The target was a cupin from Burkholderiales.

Target sequence: MSRPASIGAGLVALALAGCAAPQASGIVRTPVLRAAASFPNTEAVVMRVELAAGARAGRHSHPGDEIGYVLEGEGQLLIDGAAPRTVRAGEAFVIPAGIVHDAHNPGTATMRLVGVYMVEQGKPLATPAK

Starting minibinder sequence: SELLEEEKRRLASFRRFMRRLREVEAEIVRELREKGNPGVAETFREFMTPVMAYLRRYERRGERAVEELEEAEA

Modelled complex:
């Protein structure tokens, strides 16, 4: 394998050279809705999130509150300053603005969630944390 | 005024977001039911009730902002 197929990689070749690496494998975030809320400089976002078996979201924070709900599956919600919490289909959770958290799907089925975020407009929805 | 018109546009945009969100809620409810998860579909609807109430507070803040600017320009 002296050369990855970065040439013409637009053909689903072995590598997507030159692109930022996708989010860590096993998580898909799909914006469903986004709209500015006018005061303070706030936007509302609705997001579908899928965590594959064994995947982690990665430690991060949001510039505003997240209200989450588990649609399918289960996993661990790891919020700084709190004990780990298992969340299952049918359960909701709140992540306050700026609080570093992670989610882990240690199971064998995809975990699916919906999140509602009221966040500062103009900032990234998610900021990686150590 | 420019400020009043901007606030009116923001309010209208947020109202459209609220309407579209009710449609998304219905889509998720249908998906859960079609997958054989009617209990989760029902608890999801119950979860969305306070979420919609929370978001409506932002809408009402926008309504008050427009009203205050209209009064100031009267």
């Amino acid at each position: 394998m002296s050369r990855p197929a970065s040439i013409g990689a637009g053909l689903v070749a072995l590598a997507l050279a030159g692109c930022a690496a996708p989010q860590a494998s096993g998580i898909v975030r799909t914006p469903v809705l986004r709209a500015a809320a006018s005061f303070p400089n706030t936007e509302a976002v609705v997001m579908r999130v899928e965590l594959a078996a064994g995947a982690r979201a990665g430690r991060h924070s949001h510039p505003g509150d997240e209200i989450g709900y588990v649609l399918e599956g289960e996993g661990q919600l790891l919020i700084d300053g709190a004990a780990p919490r298992t969340v299952r289909a049918g359960e909701a959770f709140v992540i306050p603005a700026g609080i570093v958290h992670d989610a882990h799907n240690p199971g064998t089925a995809t975990m699916r969630l919906v999140g509602v975020y009221m966040v500062e407009q103009g900032k990234p929805l998610a900021t990686p944390a150590k | 005024s420019e400020l009043l018109e901007e606030e009116k546009r923001r309010l209208a945009s947020f109202r459209r977001f609220m309407r579209r969100l009710r449609e998304v809620e219905a889509e998720i409810v249908r998906e859960l039911r079609e997958k054989g998860n009617p209990g989760v579909a029902e608890t999801f609807r119950e979860f969305m009730t306070p979420v919609m109430a929370y978001l409506r507070r932002y809408e009402r803040r926008g309504e008050r902002a427009v009203e205050e600017l209209e009064e100031a320009e009267a």

All structures and binding outcomes described here were predicted by computation, and none was measured in an assay.

## Mutant 1: positions 10, 14 and 31

The starting binder, which served as the first template, received arginine 10 to asparagine, phenylalanine 14 to alanine and glutamate 31 to glutamine. Predicted binding was reduced, and the mutant could not be placed reliably on the target. On helix 1, Arg10 and Phe14 had rested against target loop residues Ser38 and Ala37, while Glu31 had formed a salt bridge with target Arg48. Shorter side chains and a lost charge could each have contributed.

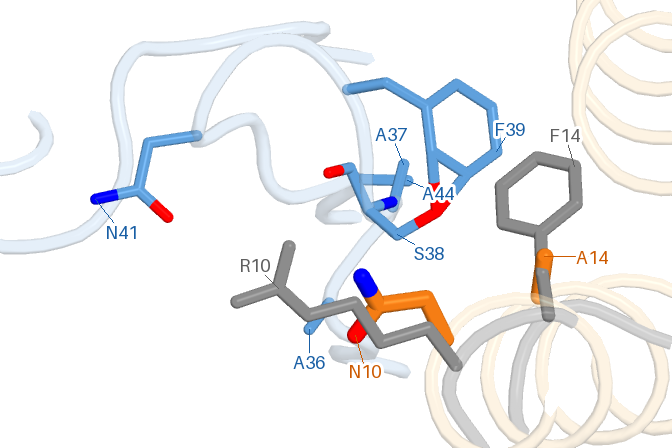
Arginine 10 to asparagine and phenylalanine 14 to alanine, overlaid on the template's pose near target Ala37 and Ser38, with old side chains gray, new ones orange and target residues blue. These views use one predicted model apiece and draw its polar contacts as dashes; the discussion ignores those that don't recur across predictions.

## Mutant 2: position 65

Alanine 65 to arginine, on helix 2, was predicted to be helpful, and this mutant became the template. Neither side chain made a lasting contact with the target, so the contacts did not explain the gain.

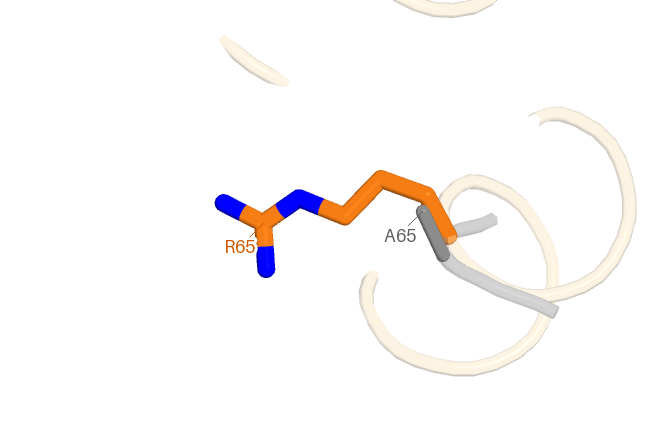
Alanine 65 to arginine, with no target residue near enough to be drawn.

## Mutant 3: positions 20, 37 and 58

Together, arginine 20 to alanine, asparagine 37 to arginine and tyrosine 58 to tryptophan were predicted to be harmful and were not retained. Ala20 still touched target Leu33. Arg37, in the binder's loop, packed against target Glu72, while binder Lys35 stopped doing so. Trp58 kept the tyrosine's contacts with target Thr42 and Met118, adding Phe39 and a backbone hydrogen bond to Ser38. These extra contacts did not make the combination favorable.

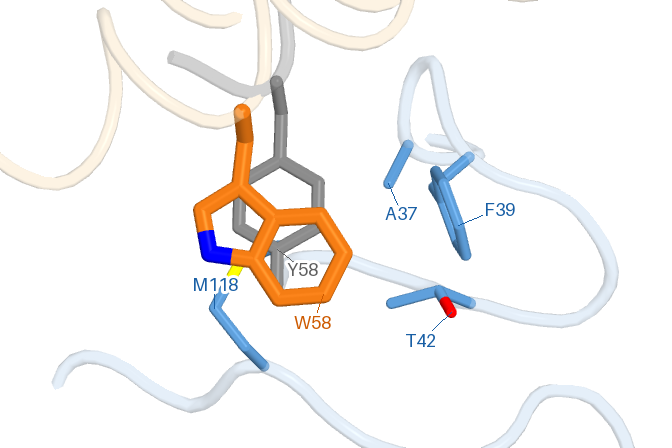
Tyrosine 58 to tryptophan beside target Ala37, Phe39, Thr42 and Met118.

## Mutant 4: position 37

On its own, asparagine 37 to arginine reduced predicted binding, and the template was kept. The asparagine had made no persistent target contact, and the arginine only grazed target Glu72 and Ala89. Nearby, binder Val40 lost its packing against target Tyr69 and Ala89, suggesting that the long side chain unsettled the start of helix 2.

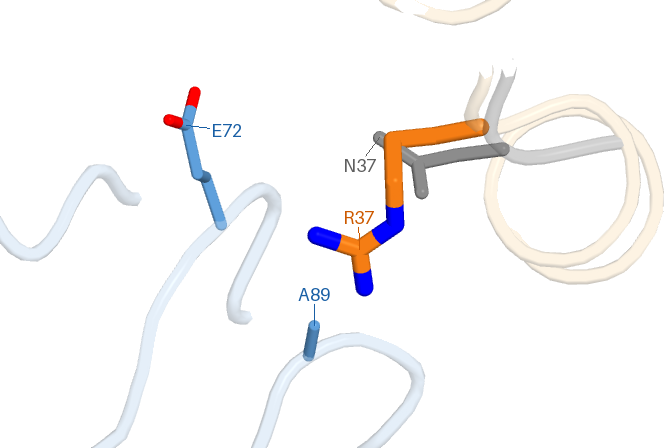
Asparagine 37 to arginine near target Glu72 and Ala89.

## Mutant 5: positions 14, 28 and 61

Phenylalanine 14 to tryptophan, isoleucine 28 to glycine and arginine 61 to glutamate were jointly predicted to be very harmful, leaving no dependable pose. In the template, Phe14 had contacted target Ala37, Ile28 target Arg48 and Leu71, and Arg61 target Phe39. Glycine removes packing surface and tends to weaken helices, but the added bulk at 14 or reversed charge at 61 may also have mattered.

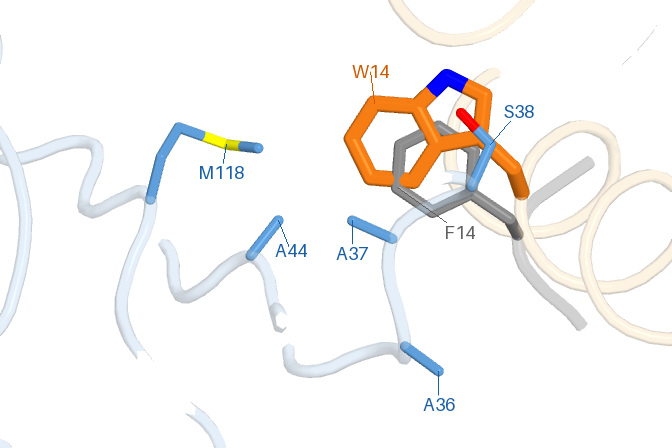
Phenylalanine 14 to tryptophan near target Ala36, Ala37, Ser38 and Ala44.

## Mutant 6: position 20

Predicted binding was reduced by arginine 20 to alanine alone, so it was not adopted. The arginine had lain against target Leu33, which the alanine scarcely reached, although binder Tyr58 gained a backbone hydrogen bond to target Ser38. A longer side chain probably covered this hydrophobic strand residue better.

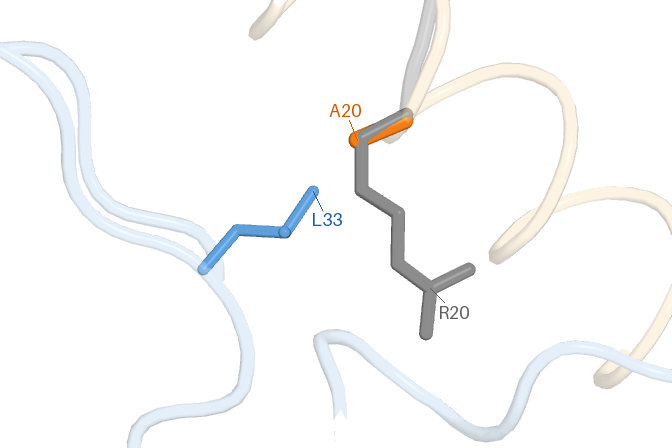
Arginine 20 to alanine beside target Leu33, with the earlier binder overlaid on the new pose.

## Mutant 7: position 7

Glutamate 7 to glutamine was predicted to be harmless, with no clear benefit, and the template stood. The glutamate had brushed target Ser38, and the glutamine brushed both Ser38 and Pro40. Binder Tyr58 again gained a backbone hydrogen bond to target Ser38. The charge at this edge of the interface appeared dispensable.

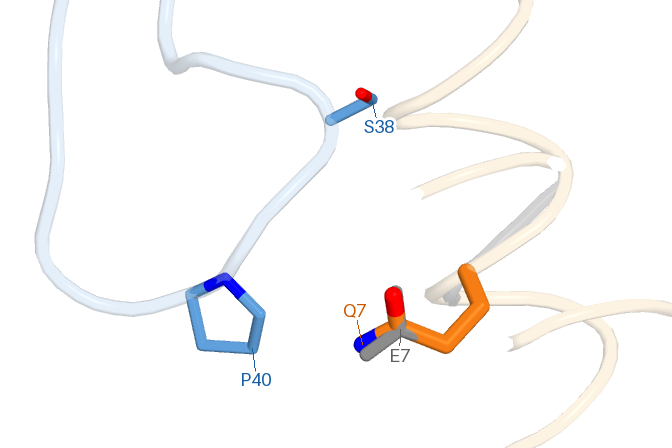
Glutamate 7 to glutamine near target Ser38 and Pro40.

## Mutant 8: positions 17 and 55

Combining phenylalanine 17 to methionine with leucine 55 to glutamate greatly reduced predicted binding, and no reliable complex emerged. Phe17 had covered target strand residues Leu33, Arg34, Ala35, Ala44 and Val46, and Leu55 had leaned on target Met118. Losing the broad ring, placing a charge against a nonpolar surface, or both could account for the result.

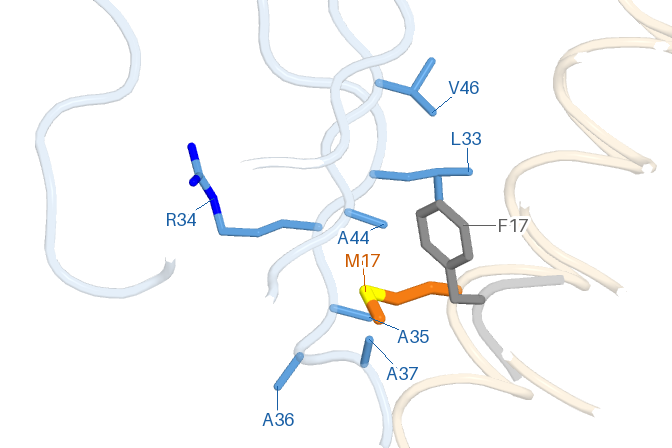
Phenylalanine 17 to methionine, overlaid on the template's pose near target Leu33, Ala35, Ala44 and Val46.

## Mutant 9: positions 13, 20 and 57

Serine 13 to glycine, arginine 20 to glutamine and arginine 57 to alanine improved predicted binding, and all three entered the template. Position 13 still only skimmed target Ala35, Gln20 preserved the packing against target Leu33, and position 57 had no stable contact before or after. The contacts thus offered no explanation, and no single mutation could be credited.

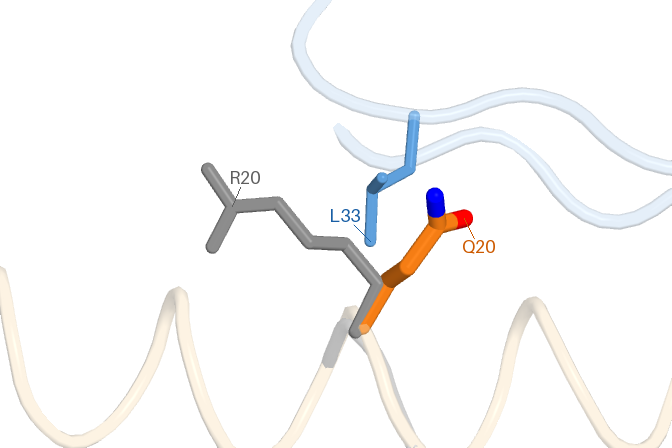
Arginine 20 to glutamine beside target Leu33.

## Mutant 10: positions 10, 11 and 47

Arginine 10 to methionine, leucine 11 to valine and phenylalanine 47 to arginine caused a large drop in predicted binding, with no trustworthy pose. Arg10 had packed against target Ala37 and Ser38, and Leu11 had lightly touched Ser38. Phe47, on helix 2, had lain across target Ile67, Gly68, Tyr69 and Ala92. A charge would plausibly suit that largely nonpolar patch poorly, though its effect was not isolated.

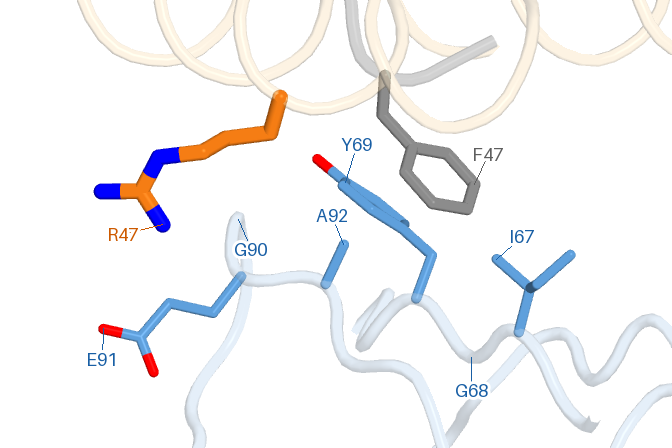
Phenylalanine 47 to arginine near target Ile67, Gly68, Tyr69 and Ala92.

## Mutant 11: position 58

Tyrosine 58 to proline left predicted binding essentially unchanged and was not carried forward. The proline kept the contact with target Met118 and exchanged Thr42 for Phe39. Binder Phe14 and Phe17 gained contacts with target Ala44 and Arg34, respectively. Although proline usually disrupts helices, these small rearrangements may have compensated.

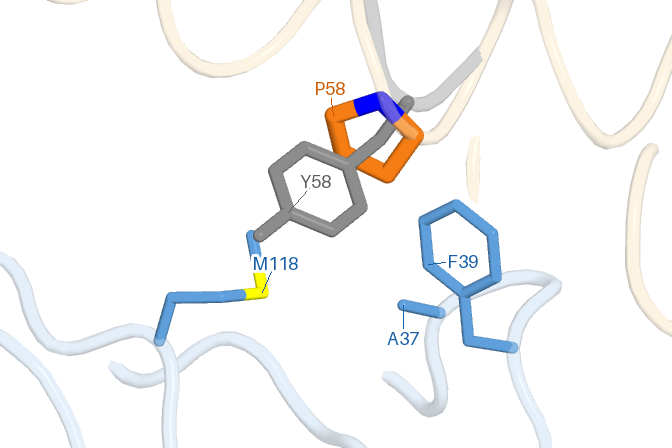
Tyrosine 58 to proline near target Ala37, Phe39 and Met118, with the earlier binder overlaid on the new pose.

## Mutant 12: position 35

Lysine 35 to asparagine, at the end of helix 1, was predicted to be very harmful. The lysine had packed against target Glu72 and formed a salt bridge with it, despite the like charge of nearby target Arg112. The shorter, neutral asparagine held no lasting contact. The ion pair apparently outweighed any repulsion, and Lys35 stayed in the template.

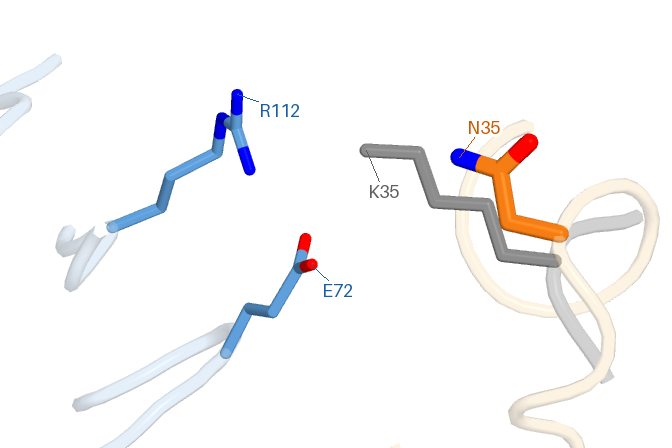
Lysine 35 to asparagine near target Glu72 and Arg112.

## Mutant 13: positions 14 and 47

With phenylalanine 14 to aspartate and phenylalanine 47 to leucine, predicted binding fell sharply and the binder's placement became uncertain. Aspartate put a charge where a ring had met target Ala37. Leucine remained hydrophobic but offered less flat surface to the patch around target Gly68 and Tyr69. Either change could have been responsible.

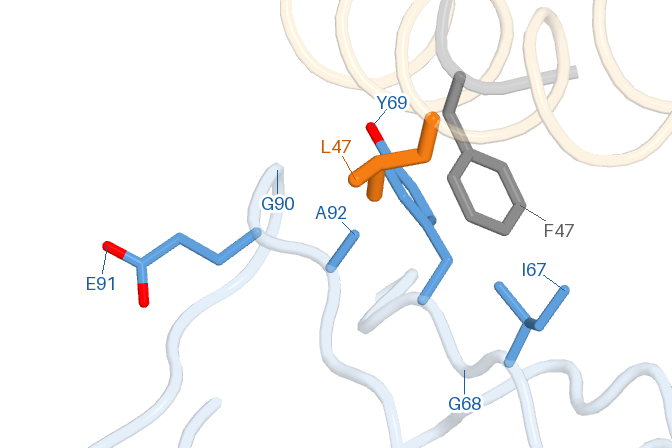
Phenylalanine 47 to leucine, overlaid on the template's pose near target Ile67, Gly68, Tyr69 and Ala92.

## Mutant 14: positions 10, 31 and 43

Arginine 10 to alanine, glutamate 31 to isoleucine and threonine 43 to valine were predicted to be strongly harmful as a set, giving no credible pose. The original residues had supplied packing against target Ala37 and Ser38, the salt bridge to target Arg48 and a hydrogen bond to target Tyr69, respectively. The nonpolar replacements could form neither polar interaction, but their separate costs remained unknown.

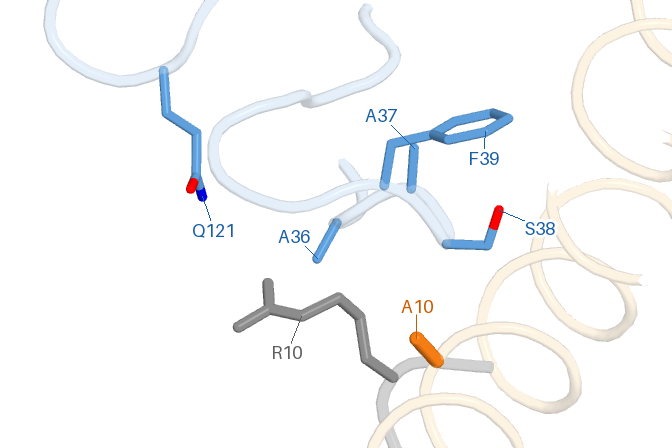
Arginine 10 to alanine near target Ala37, Ser38 and Phe39.

## Mutant 15: position 47

Phenylalanine 47 to valine alone greatly reduced predicted binding and left no well-defined complex. The small, branched side chain presumably could not span target Ile67, Gly68, Tyr69 and Ala92 as the ring had. Because glycine has no side chain, it leaves a flat surface suited to an aromatic ring. This reading also fitted the mutants carrying arginine or leucine here, and Phe47 was kept.

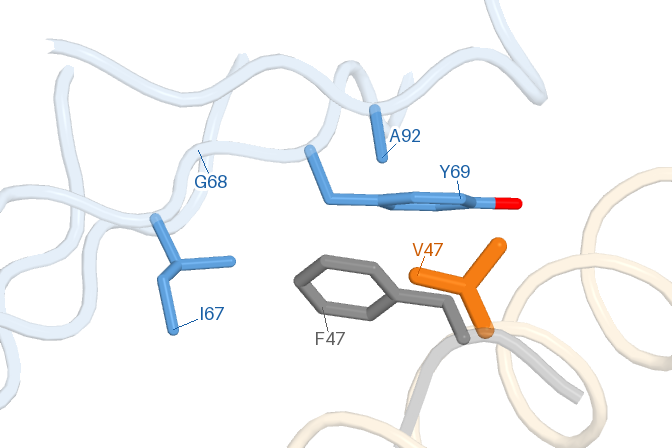
Phenylalanine 47 to valine beside target Ile67, Gly68, Tyr69 and Ala92.

## Mutant 16: positions 58 and 65

Predicted binding was about the same after tyrosine 58 to phenylalanine and arginine 65 to alanine, so the template was retained. Phe58 stayed on target Met118 and exchanged Thr42 for Ala37, while the restored Ala65 touched target Phe39. Neither the tyrosine hydroxyl nor Arg65 seemed essential in this combination, although opposing effects could have cancelled.

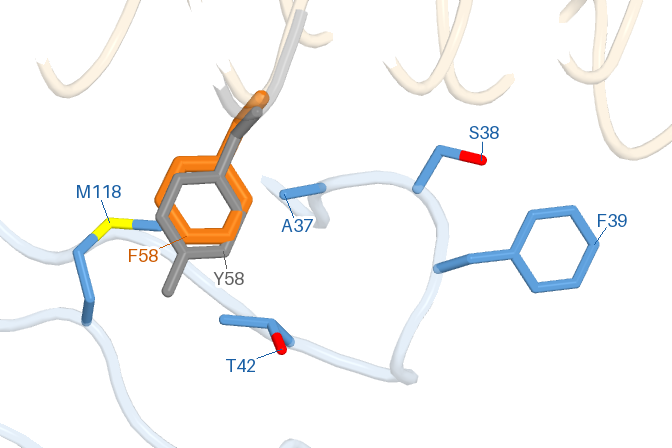
Tyrosine 58 to phenylalanine near target Ala37, Phe39, Thr42 and Met118.

## Mutant 17: positions 7 and 58

Glutamate 7 to glutamine with tyrosine 58 to tryptophan was predicted to be helpful, and the pair joined the template. Gln7 progressed from the glutamate's faint contact to a hydrogen bond with the backbone of target Ser38. Trp58 extended beyond target Thr42 and Met118 to Ala37, Phe39, Glu43 and Ala44, and both it and binder Gly62 made backbone hydrogen bonds to Ser38. Binder Leu21 and Tyr54 lost contact with target Val46 and Ile67, respectively.

A fuller grip on the target loop probably explained the gain. Gln7 had been neutral in an earlier template, and Trp58 had previously accompanied two unfavorable mutations. Neither was tested alone in this background, so the credit belonged to the pair.

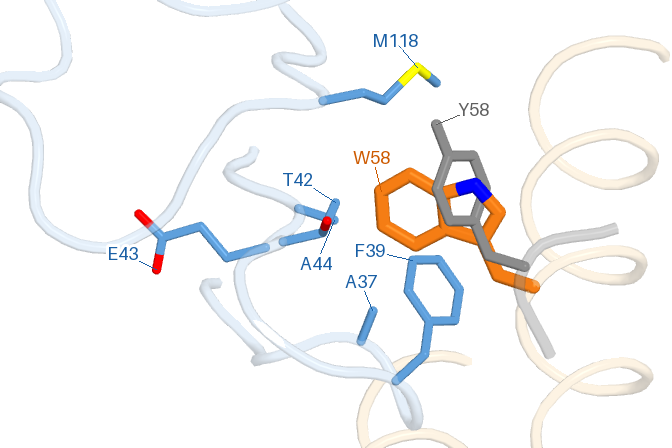
Tyrosine 58 to tryptophan among target Ala37, Phe39, Thr42, Glu43, Ala44 and Met118.

## Mutant 18: position 40

Valine 40 to threonine reduced predicted binding and was set aside. The threonine kept the packing and backbone hydrogen bond with target Tyr69 but lost the valine's contacts with target Ala89 and Gly90. The two side chains are similar in shape, so replacing a methyl with a hydroxyl probably made a poorer match to this nonpolar spot.

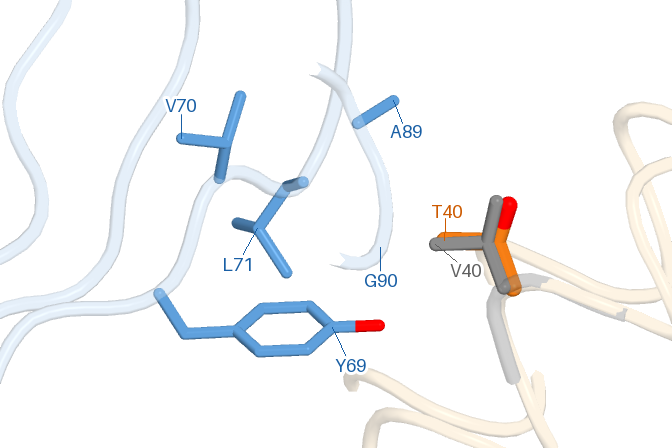
Valine 40 to threonine near target Tyr69, Ala89 and Gly90.

## Mutant 19: positions 20, 40 and 49

Glutamine 20 to alanine, valine 40 to threonine and threonine 49 to valine were together predicted to be harmful, and the template remained. Ala20 still met target Leu33, position 49 made no sustained contact either way, and Thr40 again lost target Ala89 and Gly90. Binder Leu21 and Tyr54 regained target Val46 and Ile67, but Trp58 lost target Glu43 and Ala44, and binder Gly62 lost its bond to target Ser38. Thr40, already unfavorable alone, was a likely contributor.

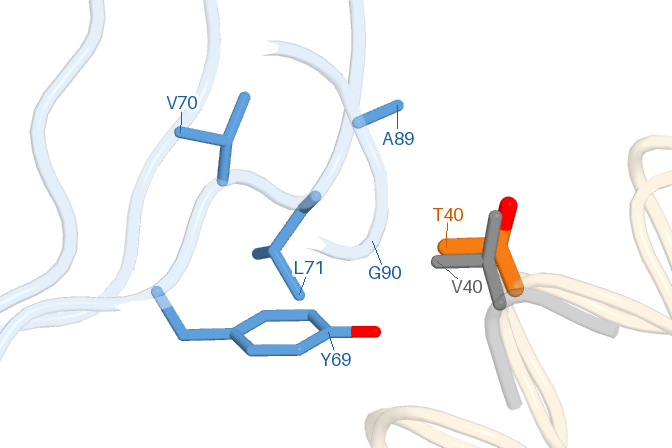
Valine 40 to threonine beside target Tyr69, Leu71, Ala89 and Gly90.

## The best design and the target's preferences

Mutant 17 was the best design overall, with a confidently modelled interface and predicted binding far better than that of the starting binder. It carried Gln7, Gly13, Gln20, Ala57, Trp58 and Arg65.

Final sequence: SELLEEQKRRLAGFRRFMRQLREVEAEIVRELREKGNPGVAETFREFMTPVMAYLRAWERRGERRVEELEEAEA

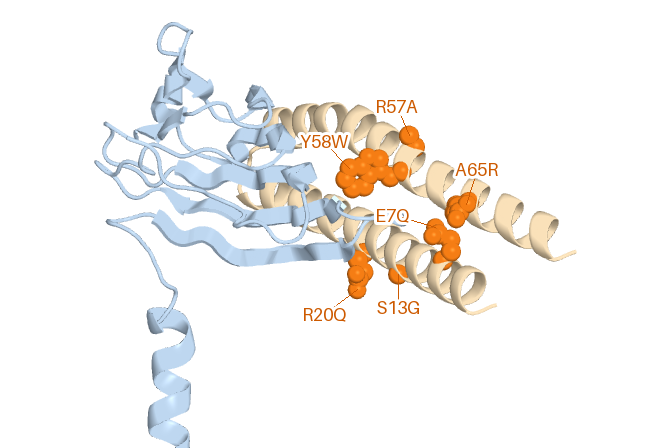
The final complex, with the target pale blue, the binder pale orange and side chains that differ from the start shown as orange spheres.

The predictions favored two helices laying hydrophobic side chains across the target's strands, flanked by polar contacts. Single mutations gave the clearest support to the binder's aromatic Phe47 over target Gly68 and Tyr69, its long, positive Lys35 against target Glu72, and its nonpolar Val40 beside target Ala89 and Gly90. At binder position 20, side chains longer than alanine were favored over target Leu33. Position 58 tolerated varied residues, but the best prediction paired tryptophan there with Gln7, both engaging the target loop around Ser38.

Binder Arg10, Phe14, Phe17, Ile28, Leu55 and Arg61 supplied further packing, while Glu31 paired with target Arg48 and Thr43 hydrogen-bonded to target Tyr69. Every mutant altering these had reduced predicted binding, though they were changed only in combinations. The predictions argued against shrinking the central hydrophobic side chains, placing charged or polar groups on nonpolar patches, removing the salt bridges, or introducing arginine at binder loop position 37.